Mutating a nanobody against a Halobacillus HTH protein

The target is an HTH cro/C1-type domain-containing protein from Halobacillus.

Target sequence: MTSYFDDQVRKTIGRQIRNLRIELGLSQEELAFRVGIDRTYIGRIERGIANPKASLIYRMAYELKVEPAEIYVPIDEKPD

Starting nanobody, numbered sequentially: EVQLVESGGGLVQAGGSLRLSCVASGITIGDDLMAWYRQPPGNERDWVATIDGGSTSYADSVKGRFTVSRDNAKNTLYLQMNSLEPEDTATYYCWDDDNNIWGQGTLVTVSS

The two are predicted to dock like this:
């Protein structure tokens, strides 16, 4: 059973990744190519459906030209 | 036919204002992530502003001067540009990231 907090975490991270990609002017396909994963998986991450491992977050931060901390933006909700 | 059509560009003096429109047809823009980009003459296309649901964000160079908004009843995205500078001269493009569609662009020229 997925908790409300876990859902908020995935959606917050996914939205931030999408915003950073847009700021660089990259399509999902271009980001997927740079990171070395499937475009569909990028889409699932951005929508908060997939839960990417930390190693993938580091690779995405590198390709998005940000520090990982810029992907891990604050969440307003506390854990249940 | 799905398309985005920008309008409202033109020649304006420095310090002036323009409002760009991006009318969508064949899709409903709703809460889509949409963005404005611009391409100055002889330069690369740069990000200007994003609207994602009710959230907005702006490039540092336009913060405080530009405002992105949308009117879902008119299926239209707007970019209000105030305090225009010659460096704002560019072709402005509308992008819908949810539908993966570009507009054709509208030229803005800011004279001194």
């Amino acid at each position: 059973m997925t908790s409300y907090f876990d859902d908020q975490v995935r959606k917050t991270i996914g939205r931030q990744i999408r915003n950073l990609r847009i700021e660089l002017g990259l399509s999902q396909e271009e980001l997927a190519f740079r990171v070395g994963i499937d475009r569909t998986y990028i889409g699932r991450i951005e929508r908060g459906i997939a839960n990417p491992k930390a190693s993938l977050i580091y690779r995405m931060a590198y390709e998005l030209k940000v520090e990982p901390a810029e992907i891990y933006v604050p969440i307003d909700e506390k854990p249940d | 036919e799905v398309q985005l059509v920008e309008s409202g560009g033109g020649l304006v003096q420095a310090g002036g204002s323009l409002r760009l429109s991006c009318v969508a047809s064949g899709i409903t823009i709703g809460d889509d992530l949409m963005a404005w980009y611009r391409q100055p003459p002889g330069n690369e296309r740069d990000w200007v502003a994003t609207i994602d649901g009710g959230s907005t964000s702006y490039a540092d160079s336009v913060k405080g001067r530009f405002t992105v908004s949308r009117d879902n009843a008119k299926n239209t995205l707007y970019l209000q540009m105030n305090s225009l500078e010659p460096e704002d001269t560019a072709t402005y493009y509308c992008w819908d990231d949810d539908n993966n569609i570009w507009g054709q662009g509208t030229l803005v020229t800011v004279s001194s």

Every gain, loss or tie described here, like every structure, is computed rather than measured.

The first design, G30R+D32N+D98L, scores far below the starting nanobody, which remains the incumbent. The two CDR1 positions had no lasting target contact, but D98 in CDR3 formed a salt bridge with target R18, which leucine cannot do. That loss may be the cause, although the mutant yields no reliable structure to check.

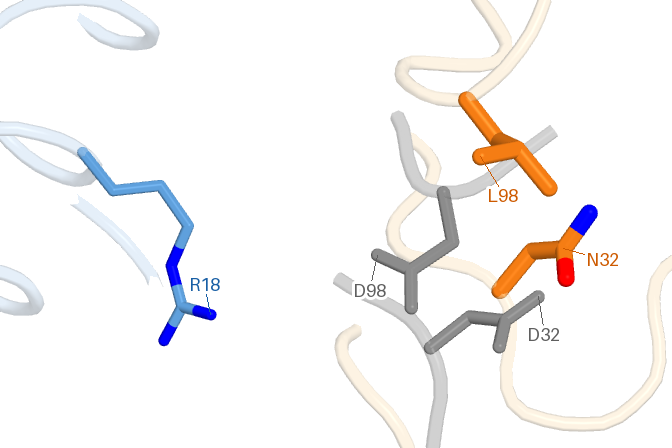
D98L and D32N with target R18, showing old side chains in gray, new ones in orange and target residues in blue. Each close-up shows one of several predicted models, with close polar atoms joined by dashes; the text counts only contacts that most of the models share.

D52N+S55W, both in CDR2, ranks about level with the incumbent and is not kept. Neither original residue engaged the target steadily. N52 now grazes target R15 and R18, and W55 rests against target R15 and K78, yet the added contact brings no predicted advantage.

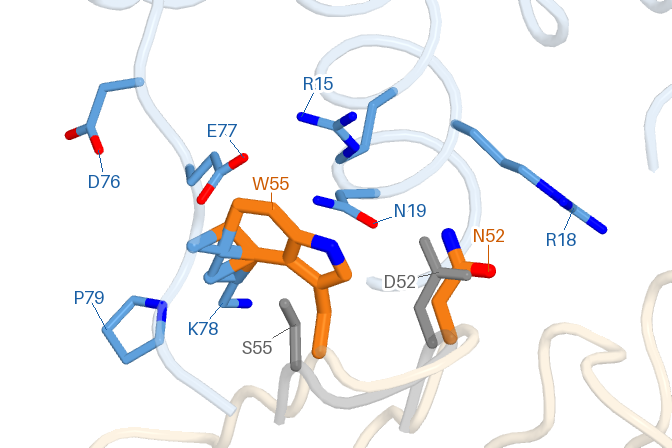
S55W and D52N with target residues including R15, R18 and K78.

L33P+T50L underperforms badly in silico. In the incumbent, L33 of CDR1 lies against target R18 and I22, while T50 of CDR2 only brushes I22. The mutant cannot be placed with confidence, so its contacts offer no explanation.

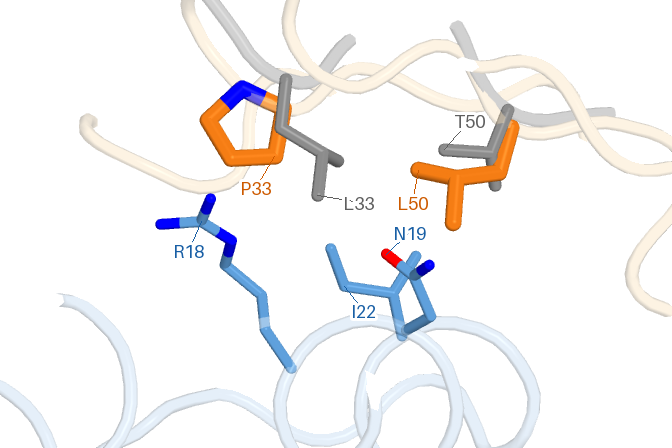
L33P and T50L with target R18, N19 and I22.

L33P+T50L+D52N scores far above the incumbent and replaces it. P33 keeps the contact with target R18 but gives up I22, while the larger, nonpolar L50 settles against target N19 and I22. N52 hydrogen-bonds to target N19 and makes a backbone hydrogen bond with R15. The binder's unchanged S55 and S57 gain hydrogen bonds to target R15 and E23, respectively.

Only D52N separates this design from the previous one, so it is decisive here, although it brought no gain alongside S55W. Perhaps the neutral amide helps only once positions 33 and 50 let CDR2 sit closely on the target helix.

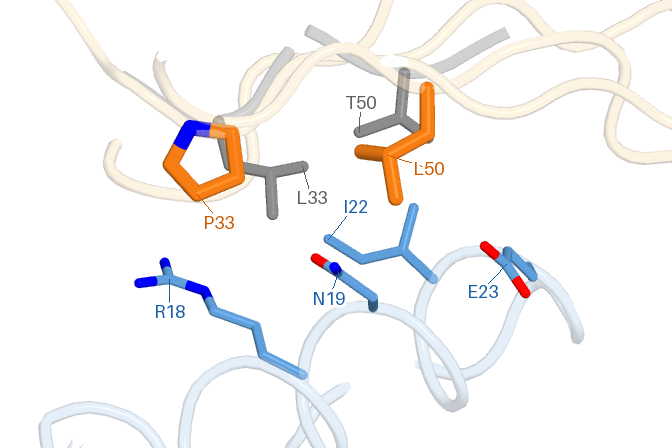
L33P and T50L with target R18, N19, I22 and E23.

Made on this new incumbent, L50D+D98N is predicted to bind much more weakly, and no dependable pose emerges. Aspartate puts a charge where leucine covered the target's hydrophobic I22, and N98 lacks the charge that paired with target R18. Either could be responsible.

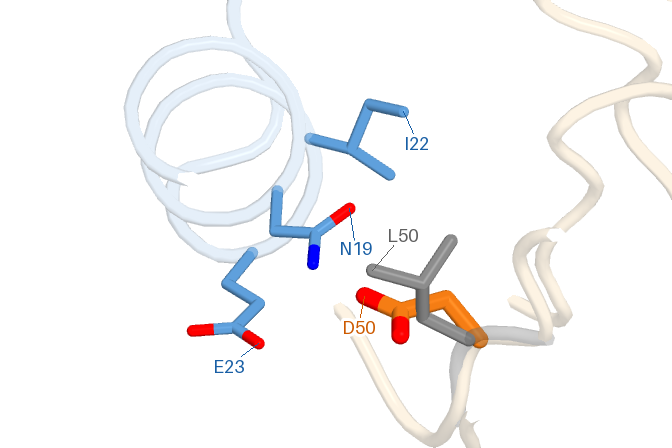
L50D laid onto the earlier pose, with target N19, I22 and E23.

P33D+L50H+N52S ranks far worse, with no convincing placement. It replaces the proline against target R18, makes the side chain over target I22 more polar, and shortens the one that hydrogen-bonded to target N19. Their separate costs cannot be resolved.

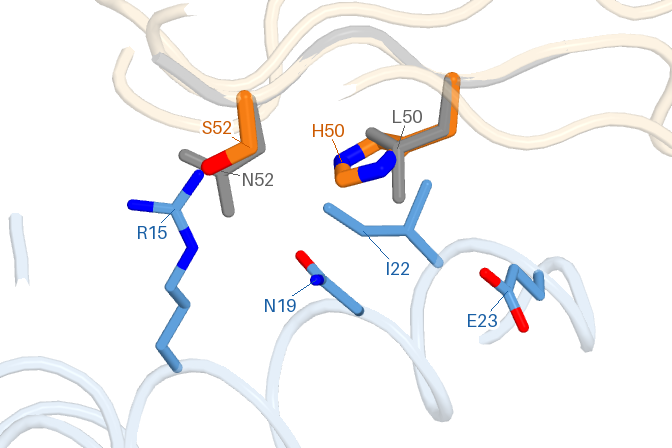
L50H and N52S laid onto the earlier pose, with target R15, N19, I22 and E23.

G53E+D98E outperforms the incumbent in silico, and both mutations are carried forward. E53 in CDR2 only skims target R15, as glycine did, and E98 preserves the salt bridge to target R18. The binder's N52 and S55 actually lose their hydrogen bonds with R15. Glutamate's extra reach may suit the salt bridge, but the contacts do not explain the gain, and neither mutation is tested alone.

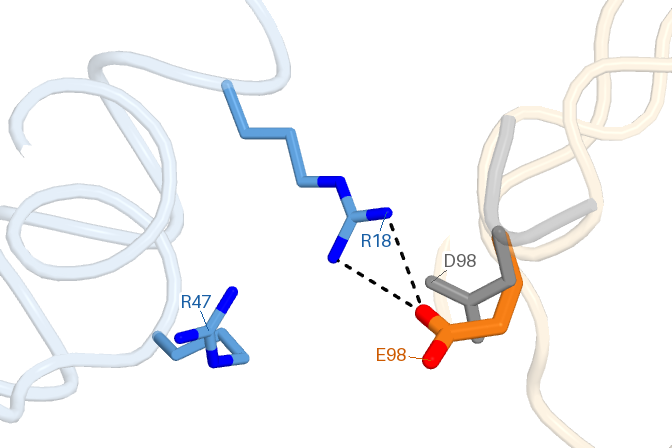
D98E with target R18 and R47.

P33I+S57F+E98Q is expected to be a much weaker binder, and its position on the target is uncertain. Phenylalanine cannot reproduce the hydrogen bond from S57 in CDR2 to target E23, and glutamine keeps the length of E98 without its charge. Isoleucine also changes the shape presented to target R18.

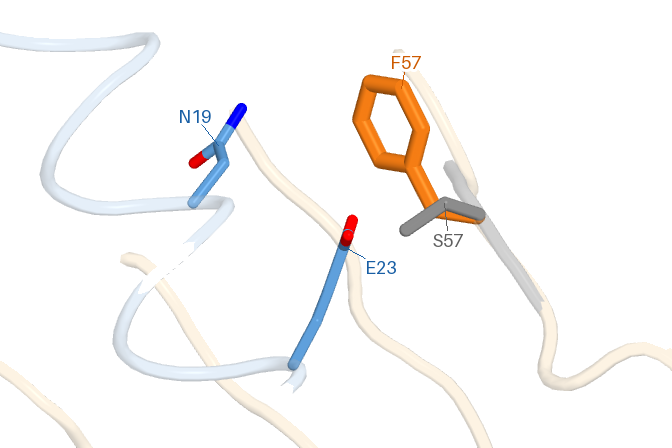
S57F laid onto the earlier pose, with target N19 and E23.

L50T+N52A scores far below the incumbent. L50 spanned target N19, I22 and E23, whereas threonine reaches only I22. Alanine gives up N52's contacts with target R15 and N19, hydrogen bond included, and merely grazes R18. The nanobody shifts: its W95 meets target I22, but S57 loses target E23 and D97 loses its bonds to target R18. The CDR2 pair thus appears to position other parts of the interface.

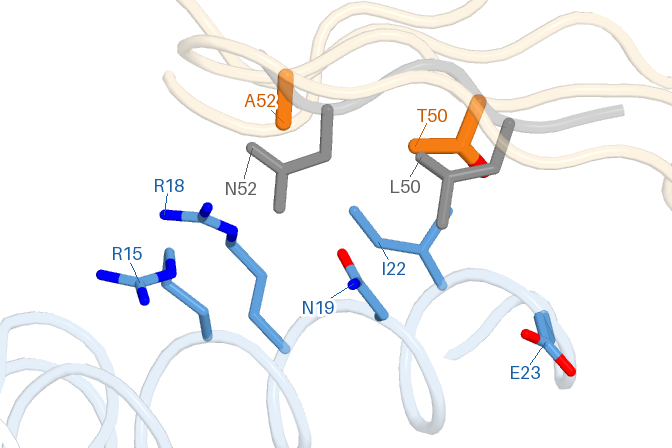
L50T and N52A with target R15, R18, N19, I22 and E23.

With P33Y+L50T, the design ranks much worse. Tyrosine covers target I22 as well as R18, but T50 hardly reaches I22. The binder's N52 loses its packing on target R15 and its hydrogen bond to N19, and S57 again lets go of target E23. Bulk in CDR1 seems a poor substitute for leucine in CDR2.

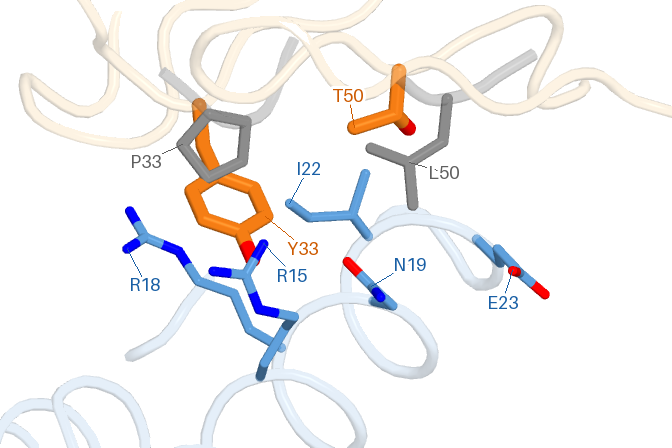
P33Y and L50T with target R15, R18, N19, I22 and E23.

L50K+D97S underperforms heavily in silico and gives no trustworthy complex. In the incumbent, D97 of CDR3 forms salt bridges with target R18 and R21, makes a backbone hydrogen bond with R18 and touches I22. Serine would ease possible repulsion from the target's nearby E46, but forfeits both bridges. Lysine, meanwhile, brings a charge to the site over target I22.

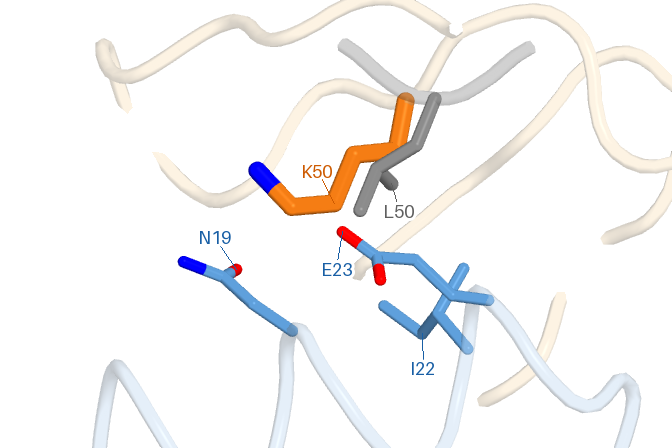
L50K with target N19, I22 and E23.

E53T+E98S is predicted to bind far more weakly. Position 53 stays marginal to target R15, while S98 trades the salt bridge with target R18 for a glancing contact. The binder's D97 also loses its backbone hydrogen bond with that arginine. The missing acid at 98 is the likelier cause, though it is not isolated.

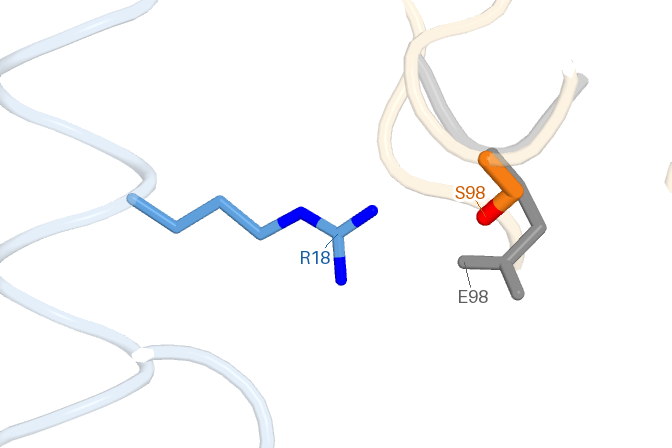
E98S with target R18.

S57N+D97P ranks far worse than the incumbent. Proline still touches target I22 but loses the bonds to R18 and R21, and N57 only brushes target N19 and E23 where serine hydrogen-bonded to E23. The pose moves: the binder's Y37 gains hydrogen bonds to the target backbone at E23 and G25, and P33 reaches I22, while Y37, L50 and N52 lose some packing. The new contacts apparently fail to compensate.

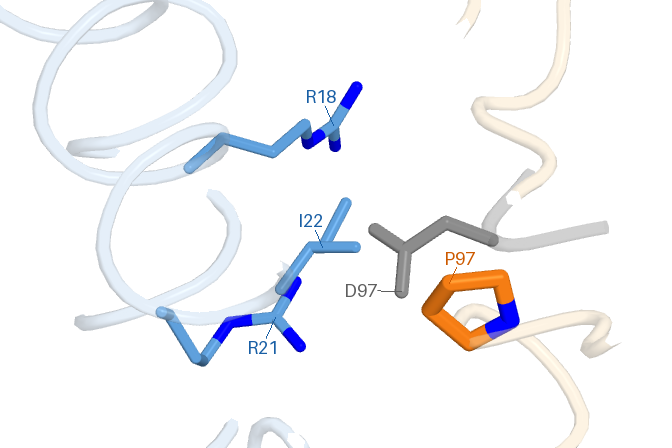
D97P with target R18, R21 and I22.

For A35T+S57G, the expectation is a much weaker binder, with no reliable pose. Glycine removes the hydroxyl facing target E23 and makes the backbone more flexible. A35 in CDR1 lies at the edge of contact with target I22, where a branched threonine might crowd its neighbors.

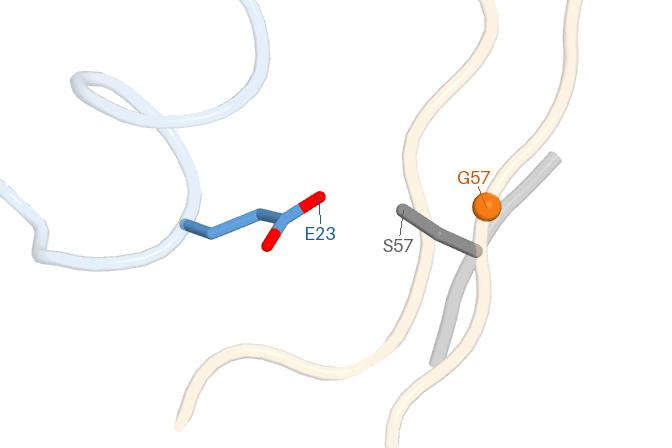
S57G with target E23.

L50T+N52E scores far below the incumbent. E52 exchanges the hydrogen bond to target N19 for salt bridges with R15 and R18, and T50 retains only target I22, which the binder's W95 also meets. However, D97 loses its bonds to target R18, and S57 its bond to target E23. The same losses accompany L50T+N52A, suggesting that new salt bridges cannot replace the fit of L50 and N52.

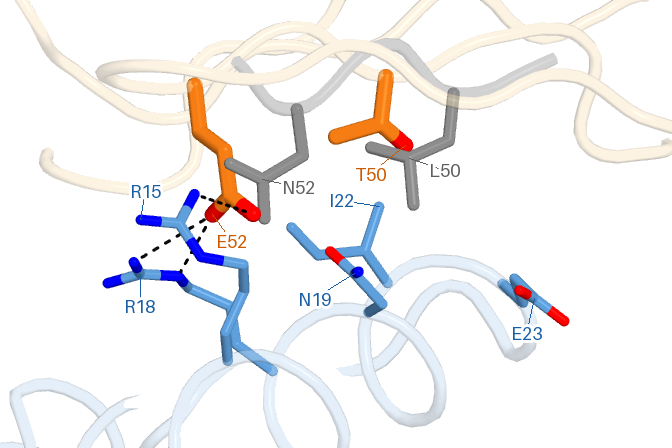
N52E and L50T with target R15, R18, N19, I22 and E23.

D97N+E98R underperforms by a wide margin in silico and cannot be placed confidently. Both CDR3 acids paired with target R18, and D97 with R21 too. Neutralizing one and reversing the other plausibly turns attraction into repulsion.

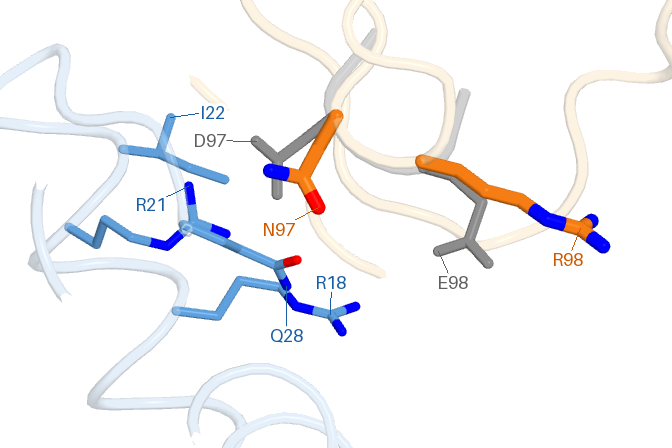
D97N and E98R with target R18, R21, I22 and Q28.

P33D+N52M ranks much worse, and its bound structure is uncertain. Aspartate could in principle pair with target R18, where proline rested, but nothing here supports that. Methionine lacks the amide that suits target N19, which may contribute.

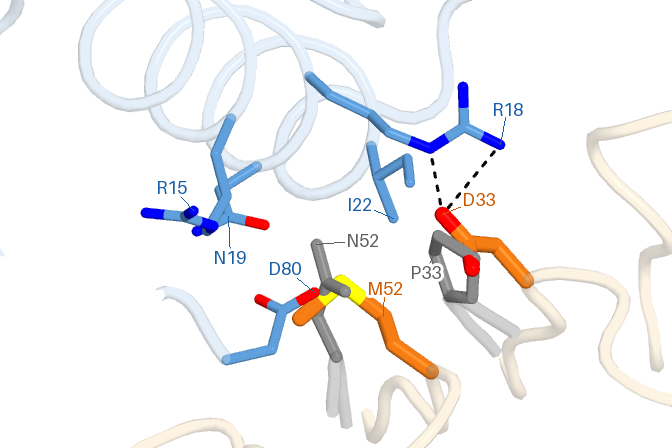
N52M and P33D with target residues including R15, R18, N19 and I22.

The best design overall carries L33P+T50L+D52N+G53E+D98E. It ranks far better than the starting nanobody, and its interface is predicted with confidence.

Final sequence: EVQLVESGGGLVQAGGSLRLSCVASGITIGDDPMAWYRQPPGNERDWVALINEGSTSYADSVKGRFTVSRDNAKNTLYLQMNSLEPEDTATYYCWDDENNIWGQGTLVTVSS

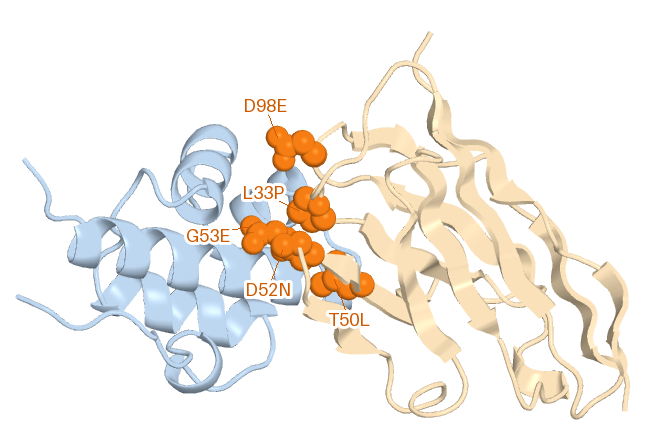
The final complex, with the target in pale blue, the binder in pale orange and side chains that differ from the start as orange spheres.

Against this target, the predictions favor two acids in CDR3: aspartate at 97 for target R18 and R21, and an acid at 98, glutamate in the best design, for R18. In CDR2 they favor nonpolar leucine at 50 across target N19, I22 and E23, a neutral amide at 52 for target N19, and a small hydroxyl at 57 for target E23. Compact P33 rests on target R18. In the unmutated framework, Y37 hydrogen-bonds to the backbone of target I22 and touches G25, while W47 lies against target E23.

The predictions argue against removing either CDR3 acid, placing polar or charged residues at 50, or replacing N52 or S57. Because these mutations come in groups, such preferences are largely inferred, and P33, L50 and N52 are best treated as a set. An added contact is unlikely to be favored if it displaces those already holding the target helix.